Side-chain substitutions in a minibinder against a Brevundimonas transcriptional regulator

The starting design was an 89-residue helical minibinder, which lay with its first two helices and their connecting loop against a helix-turn-helix transcriptional regulator from Brevundimonas. All structures and binding outcomes described here came from prediction rather than measurement.

Target sequence, possibly one domain of the protein: MDVSALRQELGLSLGEFAAKVGLTSRGHMSEIERGLTQPSVRVAIEIEKLSAGRLPAASLNDDVALIEKFRGLQ

Starting binder sequence: SEAEQVKQDLKDFRKLGPRILRKYARAGEDVDSVVKLIKDAAADIVKNLAKTAEMKAVAKKQTKLLDESLALLVASGGEADVSAILESD

The predicted pose of the binder on its target:
Amino acid sequence: MDVSALRQELGLSLGEFAAKVGLTSRGHMSEIERGLTQPSVRVAIEIEKLSAGRLPAASLNDDVALIEKFRGLQ
Amino acid sequence: SEAEQVKQDLKDFRKLGPRILRKYARAGEDVDSVVKLIKDAAADIVKNLAKTAEMKAVAKKQTKLLDESLALLVASGGEADVSAILESD
């Protein structure tokens, strides 16, 4: 699953999806959806929540991935 | 051993977390989610270390030093020098 697939599954426009994840810019949301930029930690976490965990924040943001790597090495 | 790796990760994590937080704070990005993520990860690492009294004492000290570094960085917008705290044992 990717961000575009999640948005389509939820039946949301780019603007509606942006609002749900706390972005003010439809263009910024479009860049994230196309993989041109990474969402912030906050936005990545909100996207994961909307996906019910199917789209992990660590798959979207490298800093989340790095922090989770420490958590998961146990 | 896994216990030795978790101990090393906790020491390394105390340096990594503040570095990431500083980046977001300096950029003017939301720091609350970053702080929560760092603290939650540290708590999970500590939970795995909480098997002996010695490891609990280590975890408590490392967590305190981490929290002090994060608080200074939040208060200073990422500009505080936390190197003395990071170098503490």
């Amino acid at each position: 699953m990717d961000v575009s697939a999640l948005r389509q599954e939820l039946g949301l426009s780019l603007g509606e999806f942006a609002a749900k994840v706390g972005l003010t810019s439809r263009g910024h949301m479009s860049e994230i959806e196309r993989g041109l930029t990474q969402p912030s930690v906050r936005v990545a976490i909100e996207i994961e929540k909307l996906s019910a965990g199917r789209l992990p924040a660590a798959s979207l943001n490298d800093d989340v991935a790095l922090i989770e790597k420490f958590r998961g090495l146990q | 051993s896994e216990a030795e790796q978790v101990k090393q990760d906790l020491k390394d994590f105390r340096k990594l977390g503040p570095r990431i937080l500083r980046k977001y704070a300096r950029a003017g990005e939301d720091v609350d989610s970053v702080v929560k993520l760092i603290k939650d990860a540290a708590a999970d690492i500590v939970k795995n270390l909480a098997k002996t009294a010695e490891m609990k004492a280590v975890a408590k000290k490392q967590t305190k030093l981490l929290d002090e570094s994060l608080a200074l960085l939040v208060a200073s917008g990422g500009e505080a020098d936390v190197s003395a705290i990071l170098e503490s044992d």

Binder D9, D12, F13, L16 and I45 gathered around target F70, while F13, I20 and L37 met target I67. Binder K23 and D44 formed salt bridges with target D63 and R71, respectively. At one end of the interface, binder Y24, D30, S33 and V34 lay against the target segment from S40 to R42. Each mutant was made from, and compared with, the best design at that point, termed the working design.

In the I45L mutant, the binder's predicted hold on the target was essentially unchanged. The leucine, in the second helix, kept the isoleucine's contact with target F70 and also reached target R71. Either hydrophobic isomer apparently served, and the starting design was retained.

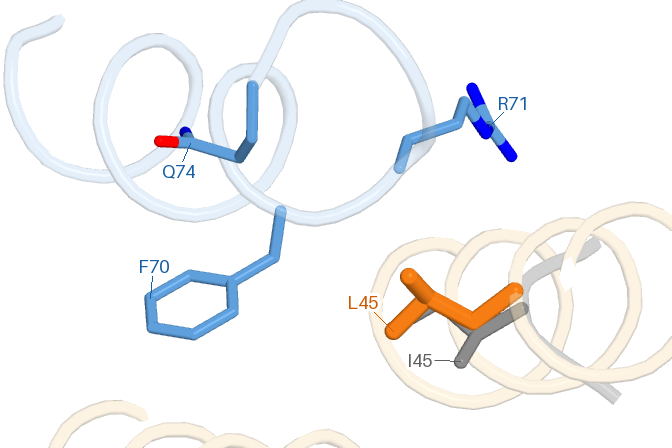
I45L beside target F70, R71 and Q74, with the old side chain gray, the new one orange and target residues blue. Each close-up shows one of several predicted models, with close polar atoms joined by dashes; only those that persist from model to model count as bonds in the text.

F13Y/D40E was predicted to leave affinity about as it was and was not adopted. In the first helix, tyrosine preserved the aromatic contact with target I67 and F70. In the second, glutamate only grazed target R71, as aspartate had. Binder I45 picked up a contact with R71, to no evident benefit.

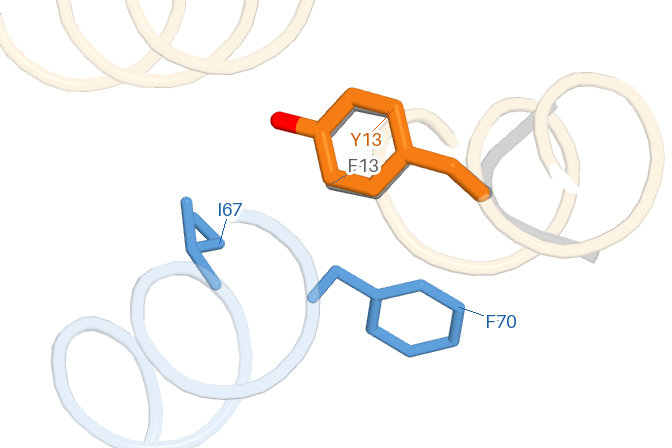
F13Y with target I67 and F70.

The D30W/D44Q change seemed to hurt predicted binding severely. No reliable pose emerged, so the new contacts could not be read. Binder D30, in the loop, had touched target R42, and D44 had paired with target R71. Removing acids beside these arginines may have been costly, as may the bulk of tryptophan, but the effects were not separable.

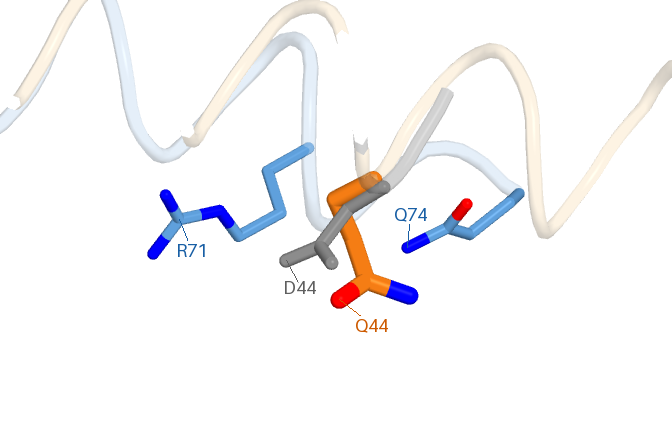
D44Q with target R71 and Q74, the mutant laid onto the earlier design's pose.

With D44S, the modelled hold on the target stayed about the same. Serine still touched target R71 but lost the salt bridge, while binder L49 gained a contact with target Q74. The bridge thus appeared dispensable, making its loss an unlikely sole cause of the preceding result. The working design kept D44.

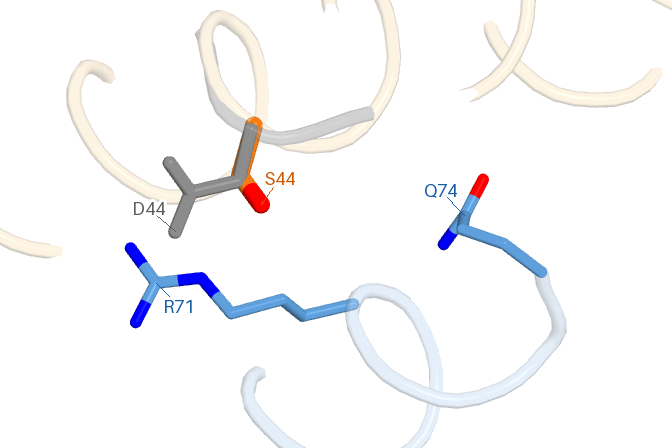
D44S with target R71 and Q74.

L37F weakened predicted affinity. The leucine, in the second helix, had rested against target V64 and I67, whereas the mutant could not be placed with confidence. A rigid aromatic ring was plausibly too large for this hydrophobic site.

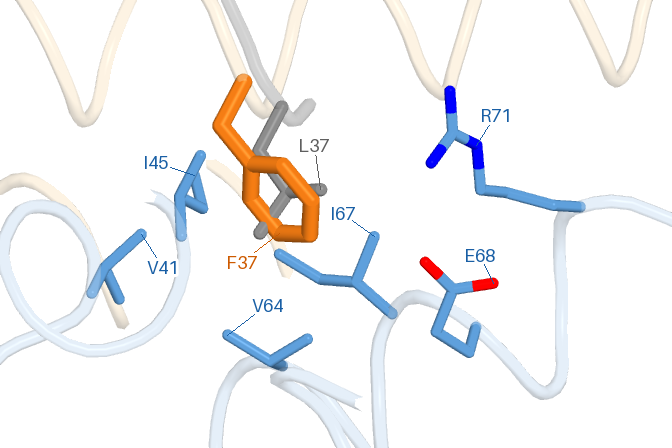
L37F among target V41, I45, V64, I67, E68 and R71.

The I20R/N48Y change appeared very damaging to computed binding, and the pose became uncertain. Binder I20 had lain against target D63 and I67, and N48, in the second helix, against target Q74. Although arginine could in principle pair with D63, it may have brought charge into the hydrophobic surface around I67. The tyrosine could also have been responsible.

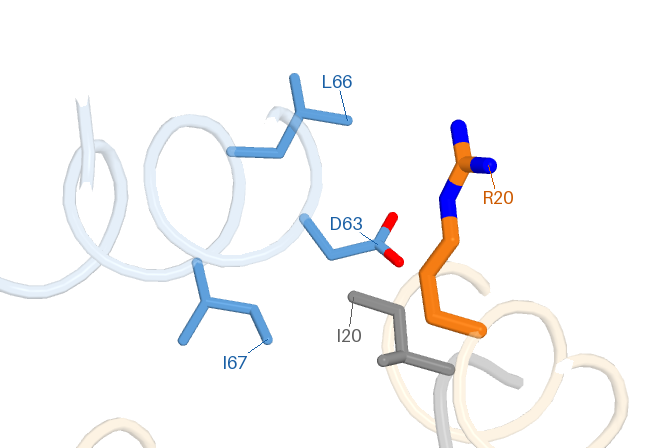
I20R with target D63, L66 and I67.

In the D12A/S33D mutant, the predicted hold on the target was stronger. Alanine kept the first helix's contact with target F70 while removing a charge beside the ring. Serine 33, in the second helix, had simply touched target R42; aspartate formed a salt bridge with it and also met target I45, though it came near the like charge of target E46. Binder Y24 additionally settled against target D63. Either substitution could have supplied the gain, and both entered the working design.

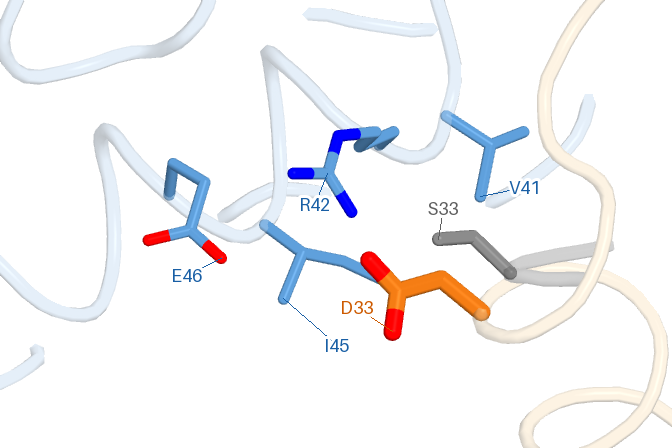
S33D with target V41, R42, I45 and E46.

E29T/D30M lowered the expected affinity. In the loop, E29 had brushed target S40, and D30 had by now formed a salt bridge with target R42. Threonine made no consistent contact, and methionine lay against R42 without being able to pair with its charge. The loss of negative charge from the loop was a likely cause, and both acids were kept.

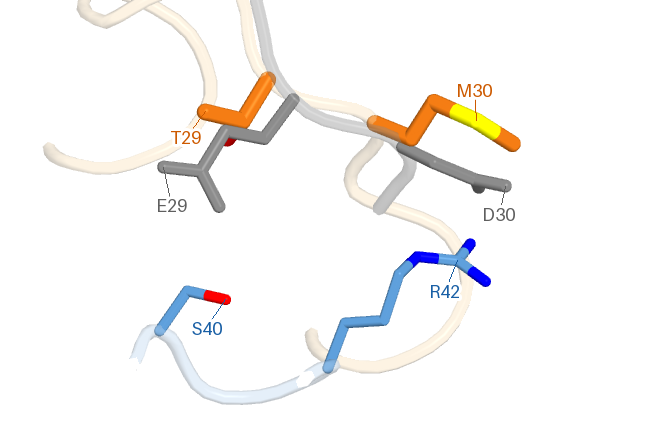
E29T and D30M with target S40 and R42.

The I45V change seemed to do little to predicted binding and was set aside. Valine still touched target F70 and exchanged a contact with target R71 for one with Q74, while binder L16 lost touch with F70. Together with I45L, this suggested that the position accepted a range of branched aliphatic side chains.

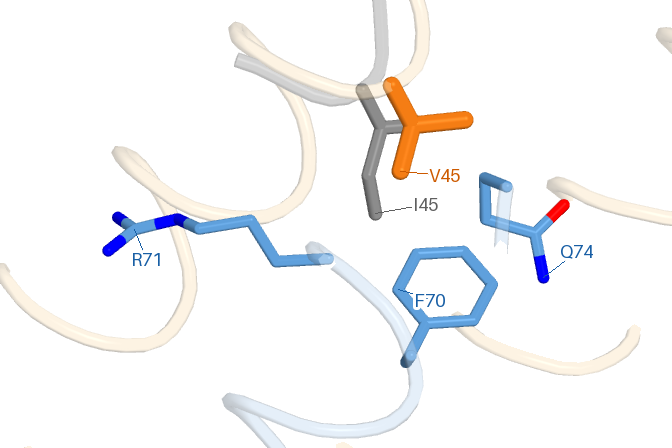
I45V with target F70, R71 and Q74.

For Y24R, the computed hold on the target was about the same. The tyrosine, in the first helix, had contacted target S40, V41 and D63 and hydrogen-bonded to N61 and D63. Arginine remained against V41 and D63 and formed a salt bridge with the latter, while binder E29 came against S40. One set of polar interactions had apparently replaced another of similar value, and the tyrosine stayed.

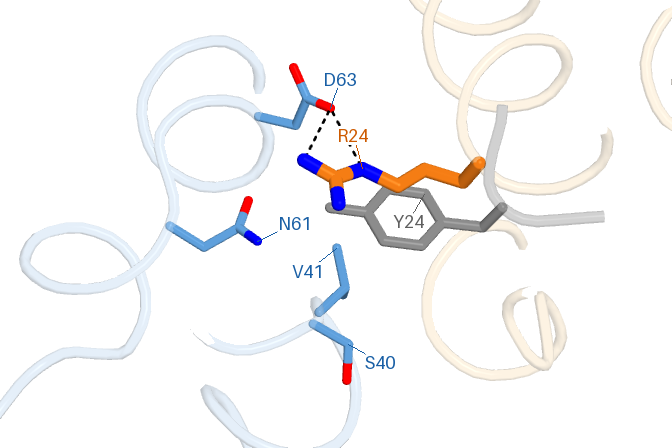
Y24R with target S40, V41, N61 and D63.

L37V sharply reduced predicted affinity. The shorter valine kept the contact with target I67 but lost V64, touching target I45 instead. Since phenylalanine had also fared worse, this site seemed to select for leucine's length and shape rather than for hydrophobicity alone.

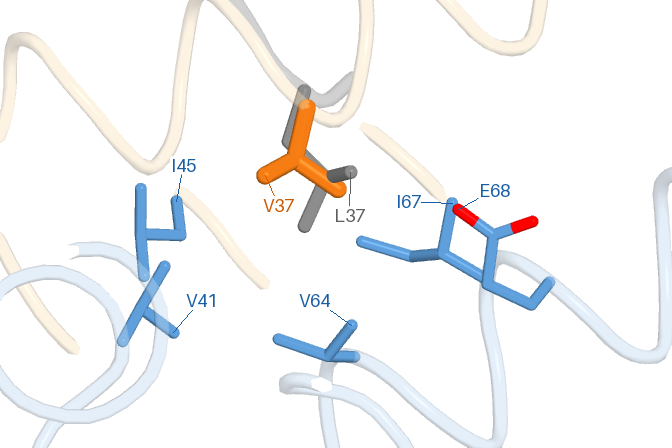
L37V among target V41, I45, V64, I67 and E68.

The D33Q/A41F change seemed highly detrimental in the prediction, which gave no dependable pose. Glutamine removed the charge that had paired with target R42. Phenylalanine put a large ring on the second helix where alanine had only skimmed target I67 and R71, and may have held the two surfaces apart. Neither substitution was tested alone.

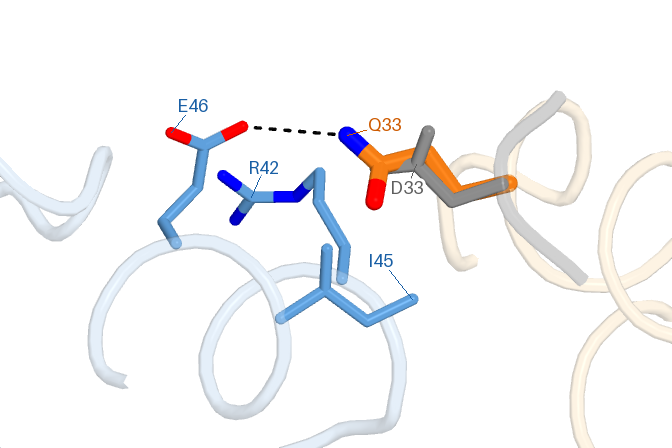
D33Q with target R42, I45 and E46.

In the D33E/S83D mutant, the binder's modelled hold was stronger. The longer glutamate still touched target R42 and I45 and remained near E46, but its salt bridge now went to target K49 instead of R42. Binder position 83, in the fourth helix, had no sustained target contact as either residue. The new pairing was therefore the more direct explanation, although an indirect effect of S83D could not be excluded. Both were carried forward.

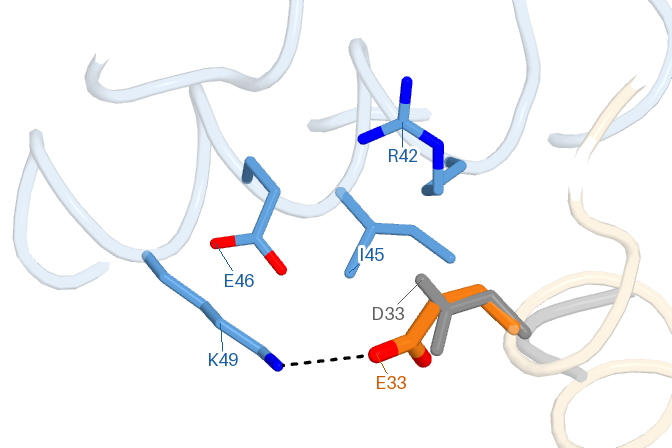
D33E with target R42, I45, E46 and K49.

D30I weakened the computed affinity. Isoleucine touched target R42 just as aspartate did in the working design, so the contacts alone did not explain the loss. Together with the tryptophan and methionine mutants, it suggested that a hydrophobic residue was a poor replacement for an acid in this loop next to an arginine.

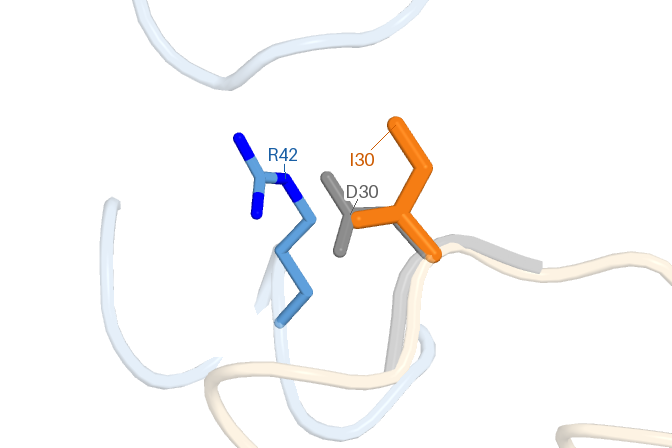
D30I with target R42.

The Y24E change seemed to help predicted binding. Glutamate gave up the tyrosine's hydrogen bonds to target N61 and D63, stayed against V41, and hydrogen-bonded to the backbone of V41 and R42. These residues begin a target helix, where free backbone amides are natural partners for a carboxylate, so the gain may have come from capping that helix. Binder E29 also met target S40 and formed a salt bridge with R42, as binder E33 left that arginine, and binder I45 touched target R71. This mutant became the working design.

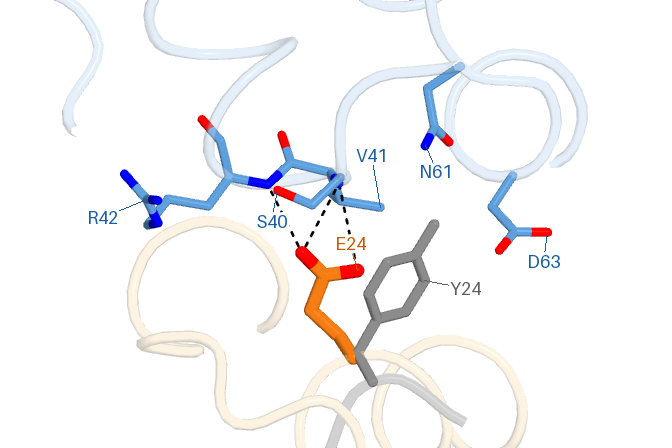
Y24E with target S40, V41, R42, N61 and D63.

With D40S/D44L, the predicted hold on the target was weaker. Serine remained at the margin of target R71, and leucine touched the arginine without the salt bridge. Binder E29 gained a hydrogen bond to target S40, but E24 lost its bond to the R42 backbone and N48 its contact with target Q74. Because D44S had been tolerated, the cost may have come from leucine itself or from removing both acids near R71. The pair was discarded.

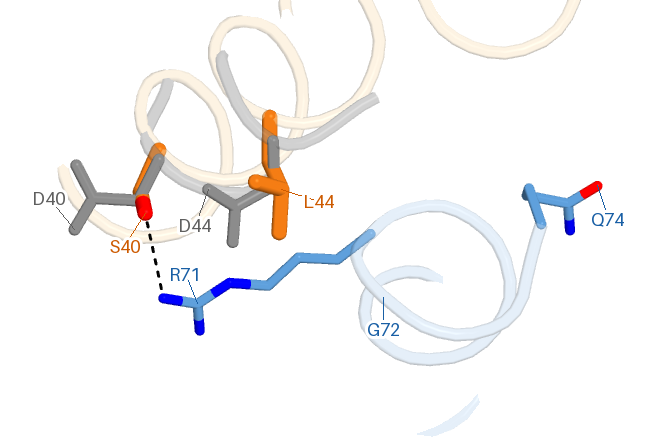
D40S and D44L with target R71, G72 and Q74.

D9I improved the expected affinity and was adopted. In the working design, this first-helix aspartate had made only marginal contact with target F70, whereas isoleucine sat against the ring. A nonpolar side chain presumably covered the aromatic surface better than a charged one, outweighing the lost contact between binder I45 and target R71.

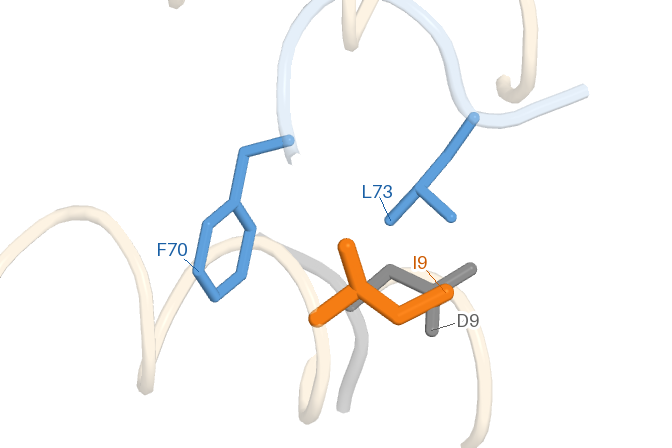
D9I with target F70 and L73.

The F13A/V34L change appeared to hurt modelled binding greatly. Alanine lost the phenylalanine's contact with target I67 and scarcely reached F70, while leucine, in the second helix, touched target V41 as valine had. Binder I45 regained target R71, but E24 lost its contact with target S40 and its bond to the V41 backbone, and approached the like charge of D63. A cavity at position 13 was a likely cause, though the larger leucine may also have displaced E24.

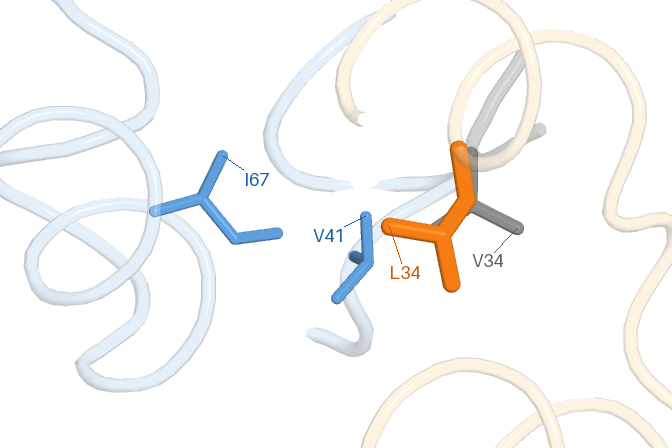
V34L with target V41 and I67.

The best design overall was therefore the one obtained with D9I, which carried D9I/D12A/Y24E/S33E/S83D relative to the start. It was predicted to bind far better than the starting design, with a confidently modelled interface.

Final binder sequence: SEAEQVKQILKAFRKLGPRILRKEARAGEDVDEVVKLIKDAAADIVKNLAKTAEMKAVAKKQTKLLDESLALLVASGGEADVDAILESD

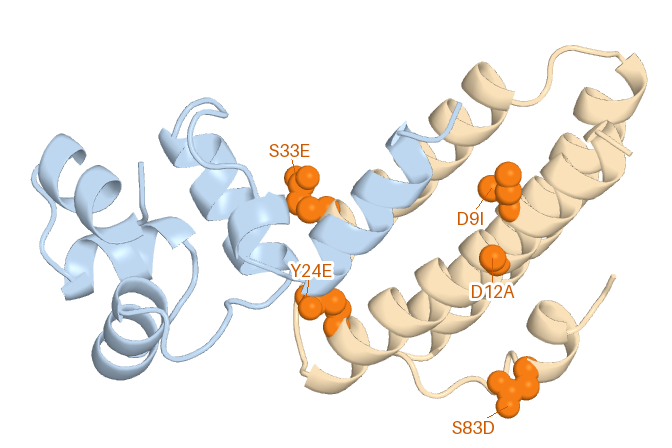
The final complex, with the target pale blue, the binder pale orange and side chains differing from the start as orange spheres.

Taken together, the predictions favored a closely fitted hydrophobic center over target V64, L66, I67 and F70, supplied by binder I9, A12, F13, L16, I20, L37 and I45. Position 37 preferred leucine to both a larger and a smaller residue, and position 9 preferred isoleucine to aspartate. Position 45 tolerated leucine or valine, and position 13 appeared to suit an aromatic ring. Around this center, the predictions favored acids: glutamate at 24 for the backbone of target V41 and R42, loop acids at 29 and 30 near R42, and glutamate at 33 within reach of K49. Binder K23 paired with target D63 but was never varied, and the salt bridge from D44 to target R71 appeared optional.

The predictions argued most directly against resizing L37 or placing a hydrophobic residue at 30. On the less certain evidence of paired substitutions, they also disfavored shrinking F13, introducing arginine at 20, adding bulk at 41 or 48, and removing both acids beside target R71.